# A minibinder against a NifU domain protein

The target was a NIF system FeS cluster assembly NifU N-terminal domain-containing protein from Campylobacterota, possibly just one domain of it. Its site was largely helical, with nonpolar side chains among polar and charged ones.

Target sequence: MENTLNQEIIEHLMHPKNYGPLENPTGVGVGHSEESGEFVIFYLSCEAETLNGVGYATNGCHDTVVLGSMFTEMIKGETLSYAAAAAEKLREKVAQGPAKQQACAQMVLTAFEAAQINQRHRHEGSDEELHAIEIDMKCEVEG

Starting minibinder, 63 residues: NPFKYSFEEIKEEMKEGFEKIKEKYGIEDIFDYFKKRGISEEELLSTFQFALNVFIDEYLEKL

Predicted starting complex, target first:
């Protein structure tokens, strides 16, 4: 079988996968920046520890859209443990890159974390519809 | 910069991947496809470079 990562990336760019809400999510999370107004919503549907469904939505840039597309496709059908490990590896890889791309990754991966928190809260009896985490993406001088 | 593929190198990687997509979707020019959708060549190459650098190890090792 030919390695076609290059082909896969182009397909994600042309037709992002897993974009949009799930019909019956077991967890919904938002990573957002008050400063930029950018957000990512992450939807997950778990049966036991398996991610049977994943979805995401964003008003962010192409980097964010592609990252969400490839990350969700990589973890769909896998265990939550696998997904958490994959998320951590992506954080490490992106940390070596440009700040803009670090911010895009932080948006997607924080939304994933928030979705897992919402899932846990629902399991504990909460009627919370989503969990949101505000992201501090600036290194600005702040009062 | 750990994302040190030159744009010429990225452009070659895109062309290689695009040859298979050309048959599948009937698109003759991938850069024109995206340009018509408001995405410049520079933006496209930058986003492709990002995705390549972030996902290449996971793709090659597949857990």
């Amino acid at each position: 079988m030919e390695n076609t990562l290059n082909q896969e990336i182009i397909e994600h760019l042309m037709h992002p996968k897993n974009y949009g809400p799930l019909e019956n999510p077991t967890g919904v999370g938002v990573g957002h920046s008050e400063e930029s107004g950018e957000f990512v919503i992450f939807y997950l549907s778990c049966e036991a520890e398996t991610l049977n469904g994943v979805g995401y939505a964003t008003n962010g840039c192409h980097d964010t859209v592609v990252l969400g597309s490839m990350f969700t496709e990589m973890i769909k059908g896998e265990t939550l443990s696998y997904a958490a490990a994959a998320a951590e590896k992506l954080r490490e890889k992106v940390a070596q890159g440009p700040a803009k791309q670090q911010a895009c990754a932080q948006m997607v991966l924080t939304a994933f974390e928030a979705a897992q928190i919402n899932q846990r809260h629902r399991h504990e009896g909460s009627d919370e519809e989503l969990h949101a985490i505000e992201i501090d993406m600036k290194c600005e001088v702040e009062g | 910069n750990p994302f040190k593929y030159s744009f010429e190198e990225i452009k070659e990687e895109m062309k290689e991947g695009f040859e298979k997509i050309k048959e599948k979707y009937g698109i003759e020019d991938i850069f024109d496809y995206f340009k018509k959708r408001g995405i410049s060549e520079e933006e496209l190459l930058s986003t492709f470079q990002f995705a390549l650098n972030v996902f290449i190890d996971e793709y090659l090792e597949k857990l």

The binder's first two helices lay against target Ile10, Leu13 and Met14, while its third extended across target Leu5, Ile9, Val66, Leu67 and Leu90. All structures and binding outcomes here were computed, not measured. Each variant was made from, and compared with, the best design so far.

## Around target Ile9, Leu13 and Met14

In the L52P variant, the binder's predicted hold on the target was weaker. Leu52, in binder helix 3, had rested against target Leu5 and Ile9; proline kept Ile9 but traded Leu5 for Met1. Proline also lacks a backbone amide hydrogen, so it may have disturbed the helix.

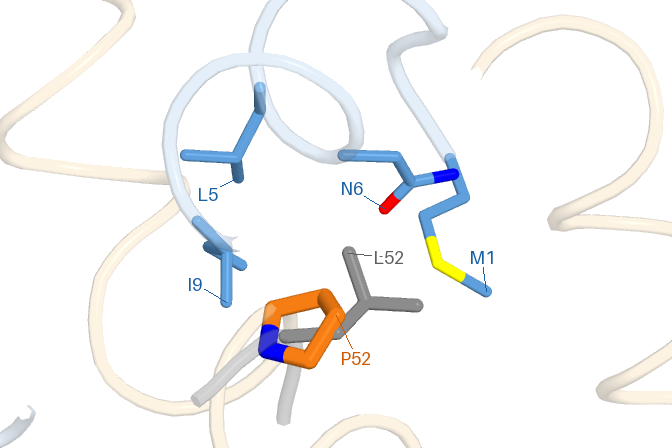
L52P beside target Met1, Leu5, Asn6 and Ile9, with the old side chain gray, the new one orange and target residues blue. Throughout, dashed lines are the polar contacts of just the one model drawn; a bond that most other predictions lack is treated as absent in the text.

In the I21A/F48Y variant, modelled recognition of the target was poorer. Ile21, in binder helix 1, had contacted target Gln7, Ile10, Glu11 and Met14, whereas alanine only grazed Ile10 and Met14. Binder Tyr48 kept the phenylalanine's partners and added target Leu13. Lost packing at position 21 was a plausible cause, but the mutations were not separated.

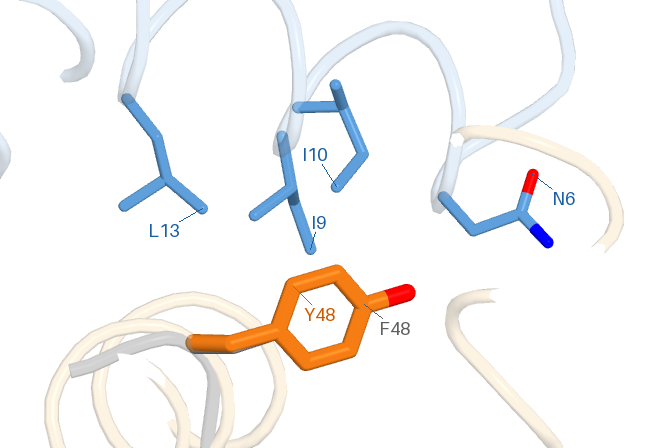
F48Y with target Asn6, Ile9, Ile10 and Leu13.

When F34L was introduced, binding was predicted to weaken greatly. Phe34, in binder helix 2, had lain against target Leu13 and Met14. The variant could not be placed reliably on the target, so the leucine's contacts remained unknown.

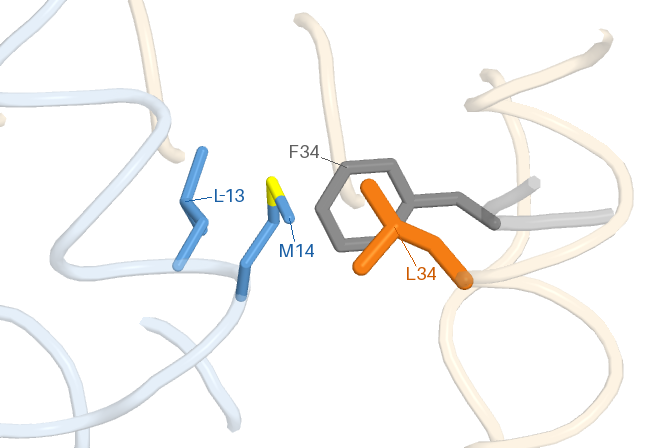
F34L with target Leu13 and Met14.

The computed interface for Y25Q/F34V was far worse than that of the starting design. Binder Gln25 stayed against target Met14 and hydrogen-bonded to His15, where tyrosine had packed against both. Binder Val34 had no lasting contact, and the salt bridge from binder Lys24 to target Glu11 disappeared. Removing two aromatic rings probably left this patch poorly covered.

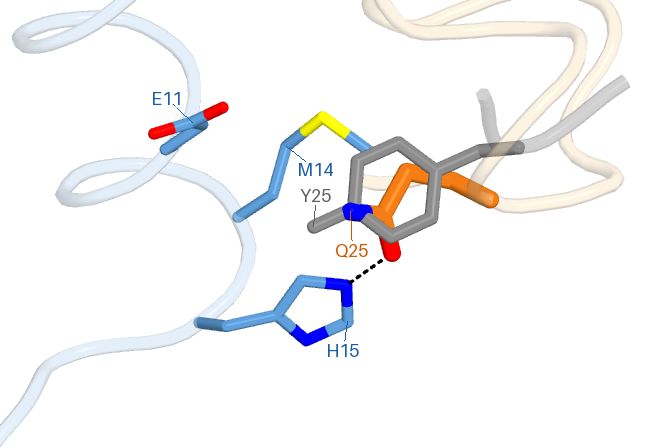
Y25Q with target Glu11, Met14 and His15.

The verdict on F34L/N53T was greatly reduced predicted binding. Binder Leu34 reached target Met14 but lost Leu13, while binder position 53 only brushed target Lys93 before and after. Together with F34L alone, this suggested that position 34 needed the reach of its ring. The starting design remained the best design so far.

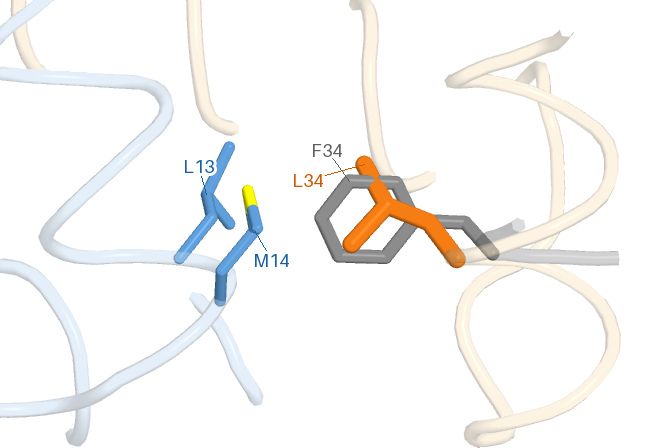
F34L beside target Leu13 and Met14.

## Helix 3 and the polar margins

In the T47I variant, the binder's predicted hold was stronger. Binder Thr47 had sat against target Leu13, His62 and Val66 and hydrogen-bonded to Asp63. Isoleucine gave up that bond but kept the packing. A larger nonpolar side chain apparently suited these neighbours better than a hydroxyl, which must shed water to be buried. T47I was carried forward.

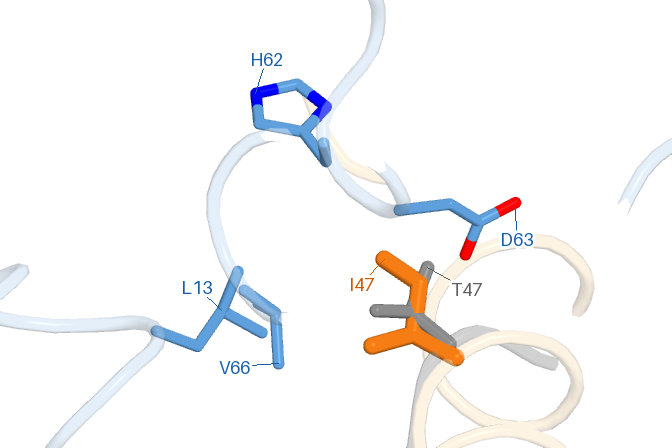
T47I with target Leu13, His62, Asp63 and Val66.

In the L52V/E61L variant, modelled recognition was poorer than in the T47I design. The shorter binder Val52 kept target Ile9 but lost Leu5. Binder position 61 hardly met target Lys89 as either residue, although leucine removed a negative charge near that lysine. Either mutation could have contributed.

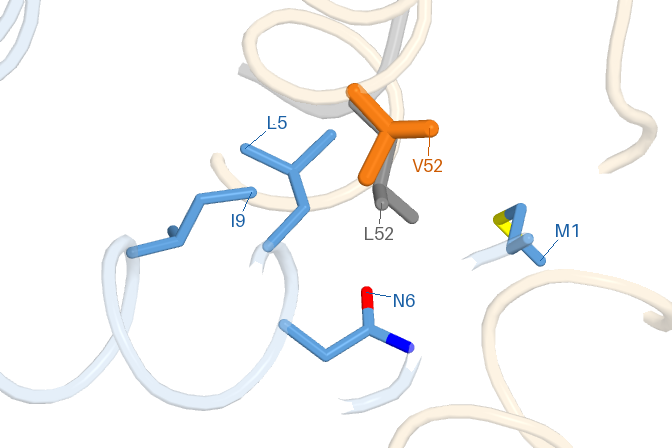
L52V with target Met1, Leu5, Asn6 and Ile9.

With K24R/E43L introduced, binding was expected to weaken. Binder Arg24 preserved the salt bridge to target Glu11, though binder Tyr25 lost its hydrogen bond to that glutamate. Binder Glu43 had hydrogen-bonded to target His62, which leucine only skimmed. These polar losses may have explained the decline.

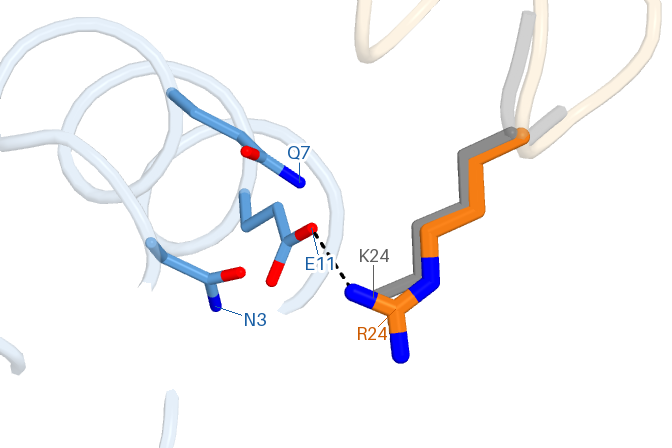
K24R with target Asn3, Gln7 and Glu11.

## The target's N-terminal helix

The computed interface for I21N/Y59S was far worse than that of the best design so far. Binder Asn21 retained only a glancing contact with target Ile10, in place of isoleucine's broad packing. Binder Tyr59 had covered target Thr4 and Leu5, whereas serine found no stable partner. Both mutations put small polar groups where packing had been, and their effects could not be separated.

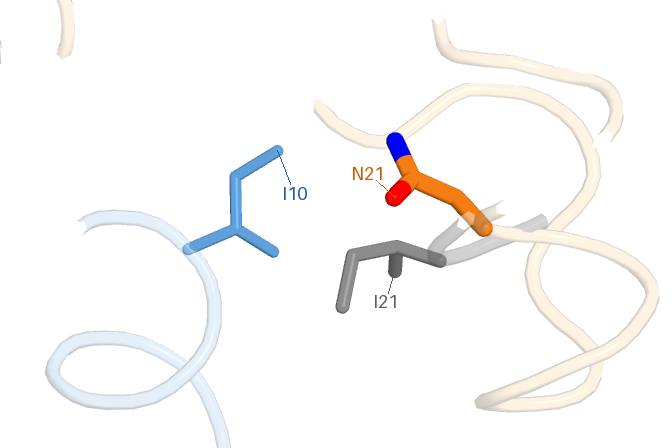
I21N near target Ile10, with the old binder laid onto the new pose.

The verdict on E16H/L52I was sharply reduced predicted binding. Binder Glu16 had scarcely met target Asn6, while histidine contacted and hydrogen-bonded to target Asn3. Binder Ile52 kept target Ile9 but lost Leu5, and binder Met14 came away from target Asn6 and Ile10. A new hydrogen bond was thus no guarantee of improvement.

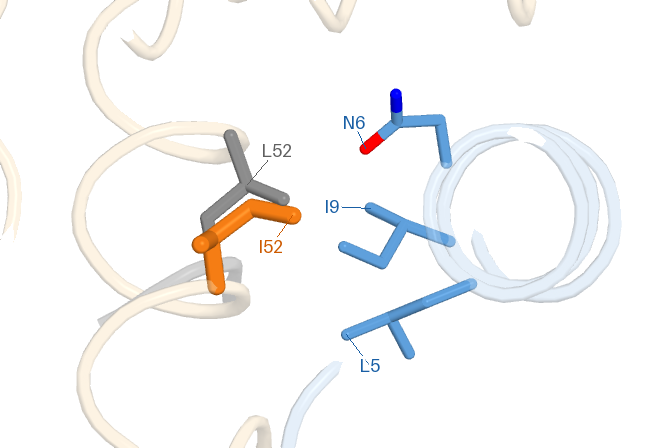
L52I with target Leu5, Asn6 and Ile9.

## Along the face of helix 3

In the V54F variant, the binder's modelled hold was weaker. Binder Val54 had fitted against target Leu90 and Val94, and phenylalanine added Lys93 and Ala105. However, binder Ser46 lost its backbone hydrogen bond to target Gln101, and binder Phe50 left target Asp63. The bulky ring may have shifted the helix at its neighbours' expense.

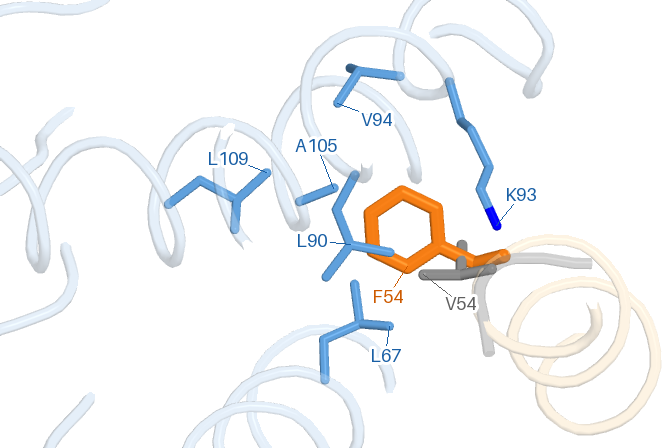
V54F with target Leu67, Leu90, Lys93, Val94, Ala105 and Leu109.

In the E61Q variant, predicted recognition was essentially intact. Glutamate and glutamine at binder position 61 both made only marginal contact with target Lys89, suggesting that the charge mattered little in this design. The mutation was not kept.

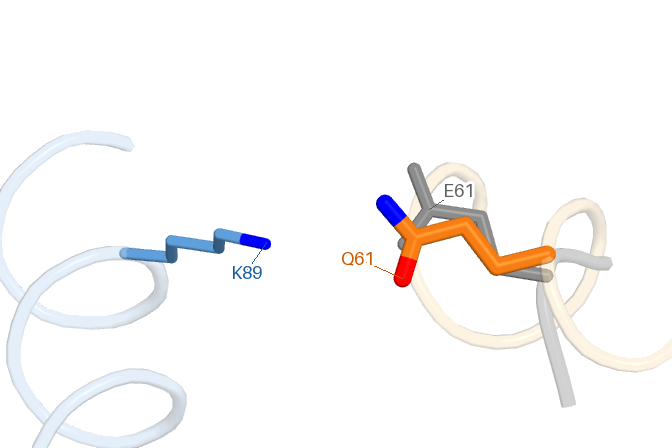
E61Q with target Lys89.

When K4N/I47T was introduced, binding was predicted to weaken. Binder position 4, in a loop, had no persistent target contact either way. Binder Thr47 regained its hydrogen bond to target Asp63 and still met Leu13, His62 and Val66. This reversal supported the preference for isoleucine, although an effect of K4N could not be excluded.

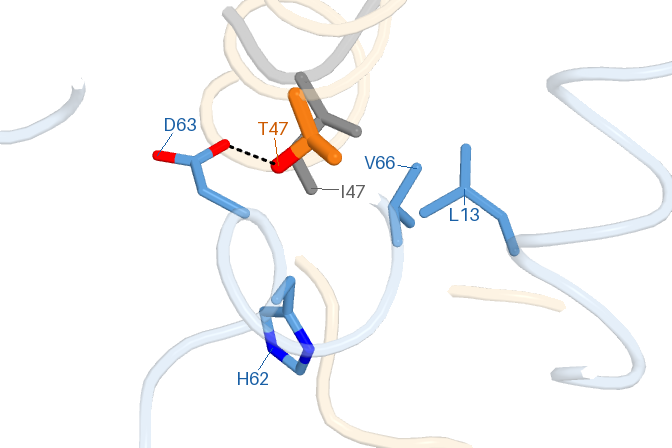
I47T with target Leu13, His62, Asp63 and Val66.

## Binder contacts from target Asn3 to Met14

The computed interface for I21L was far worse than that of the T47I design. Binder Leu21 kept target Gln7, Ile10 and Glu11 but lost Met14. Binder Phe34 also left target Ile10, and binder Ile39 left target Leu13. Since leucine and isoleucine differ in branching rather than size, this position appeared to depend on precise shape.

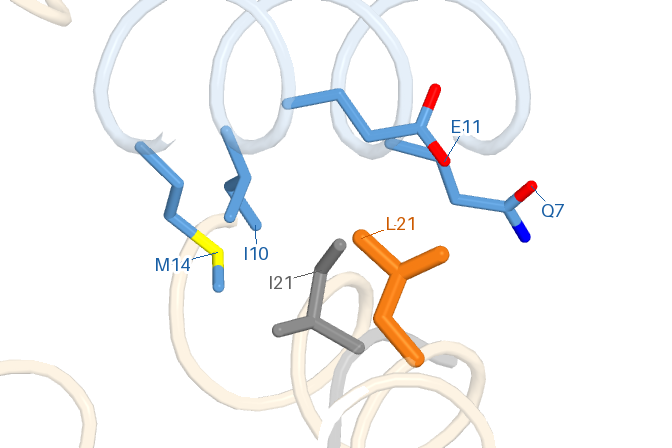
I21L with target Gln7, Ile10, Glu11 and Met14.

The verdict on E16K was reduced predicted binding. Binder position 16 exchanged a faint contact with target Asn6 for an equally faint one with Asn3, which explained little. As with E16H/L52I, binder Met14 lost target Asn6 and Ile10, so the effect may have been indirect.

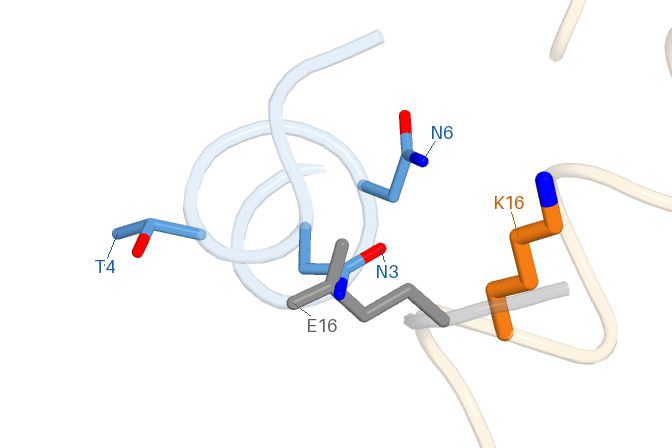
E16K with target Asn3, Thr4 and Asn6.

In the E13H/I39M variant, the binder's predicted hold was much weaker. Binder His13 kept the backbone hydrogen bond to target Asn6 and added contacts with Asn6 and Glu2. Binder Ile39, in a loop, had spanned target Leu13 and His62, but methionine met only His62, and binder Met14 again lost its packing. The nonpolar losses may have outweighed the gains, though neither mutation was tested alone.

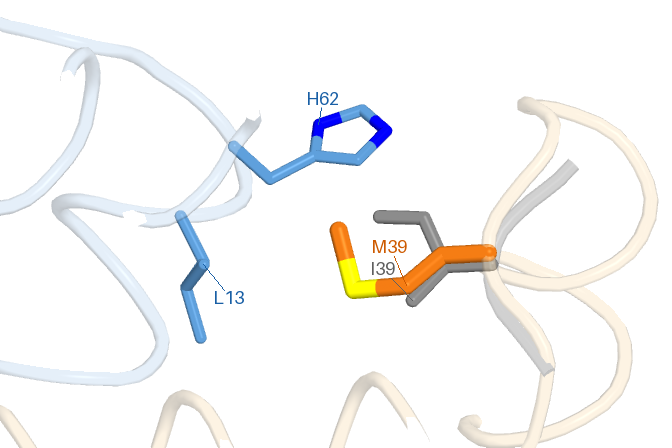
I39M with target Leu13 and His62.

In the L52I/N53S variant, modelled recognition was better. Binder Ile52 only grazed target Ile9, where leucine had packed against Leu5 and Ile9, and binder position 53 stayed at the fringe of target Lys93. Elsewhere, binder Asn1 gained a hydrogen bond to target Gln96, and binder Ile27 regained target Met14. The local contacts did not explain the improvement. L52I had also fared poorly alongside E16H, and neither new mutation could be credited alone. Both were kept.

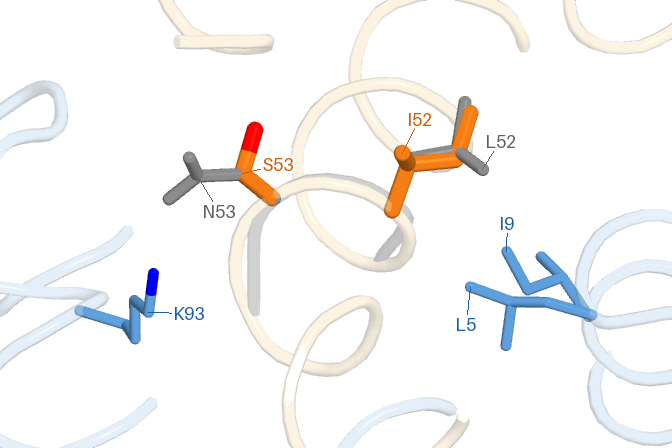
L52I/N53S with target Leu5, Ile9 and Lys93.

## The whole interface

The best design overall carried T47I/L52I/N53S. It was predicted to bind far better than the starting design, and its interface was modelled with confidence.

Final sequence: NPFKYSFEEIKEEMKEGFEKIKEKYGIEDIFDYFKKRGISEEELLSIFQFAISVFIDEYLEKL

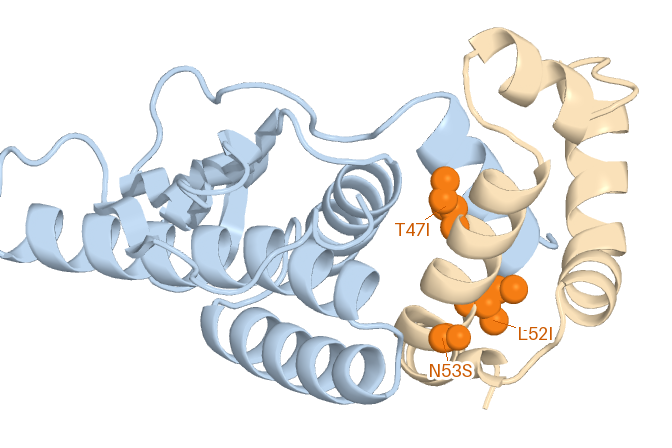
The final complex, with the target pale blue, the binder pale orange and side chains that differ from the start as orange spheres.

The predictions favored closely fitted nonpolar cover over target Ile10, Leu13 and Met14, supplied by binder Ile21 and the ring of Phe34, with support from Tyr25 and Ile39. On helix 3, they preferred isoleucine to threonine at position 47 and compact valine to phenylalanine at 54. Isoleucine at 52 was favored only when paired with serine at 53.

Binder Phe50 lay against target Leu67 and Val94, and binder Phe55 against target Met70, Phe71 and Met74. Binder Lys24, Asp57 and Glu58 formed salt bridges with target Glu11, Lys93 and Lys89, respectively. None of these binder positions was tested alone, so their roles were inferred from the structures.

The predictions argued against shrinking or reshaping binder positions 21 and 34, placing proline at 52 or lysine at 16, and adding bulk or hydrogen bonds at the cost of existing packing. They favored a binder with well-matched hydrophobic side chains at the centre of the site and complementary charges retained around it.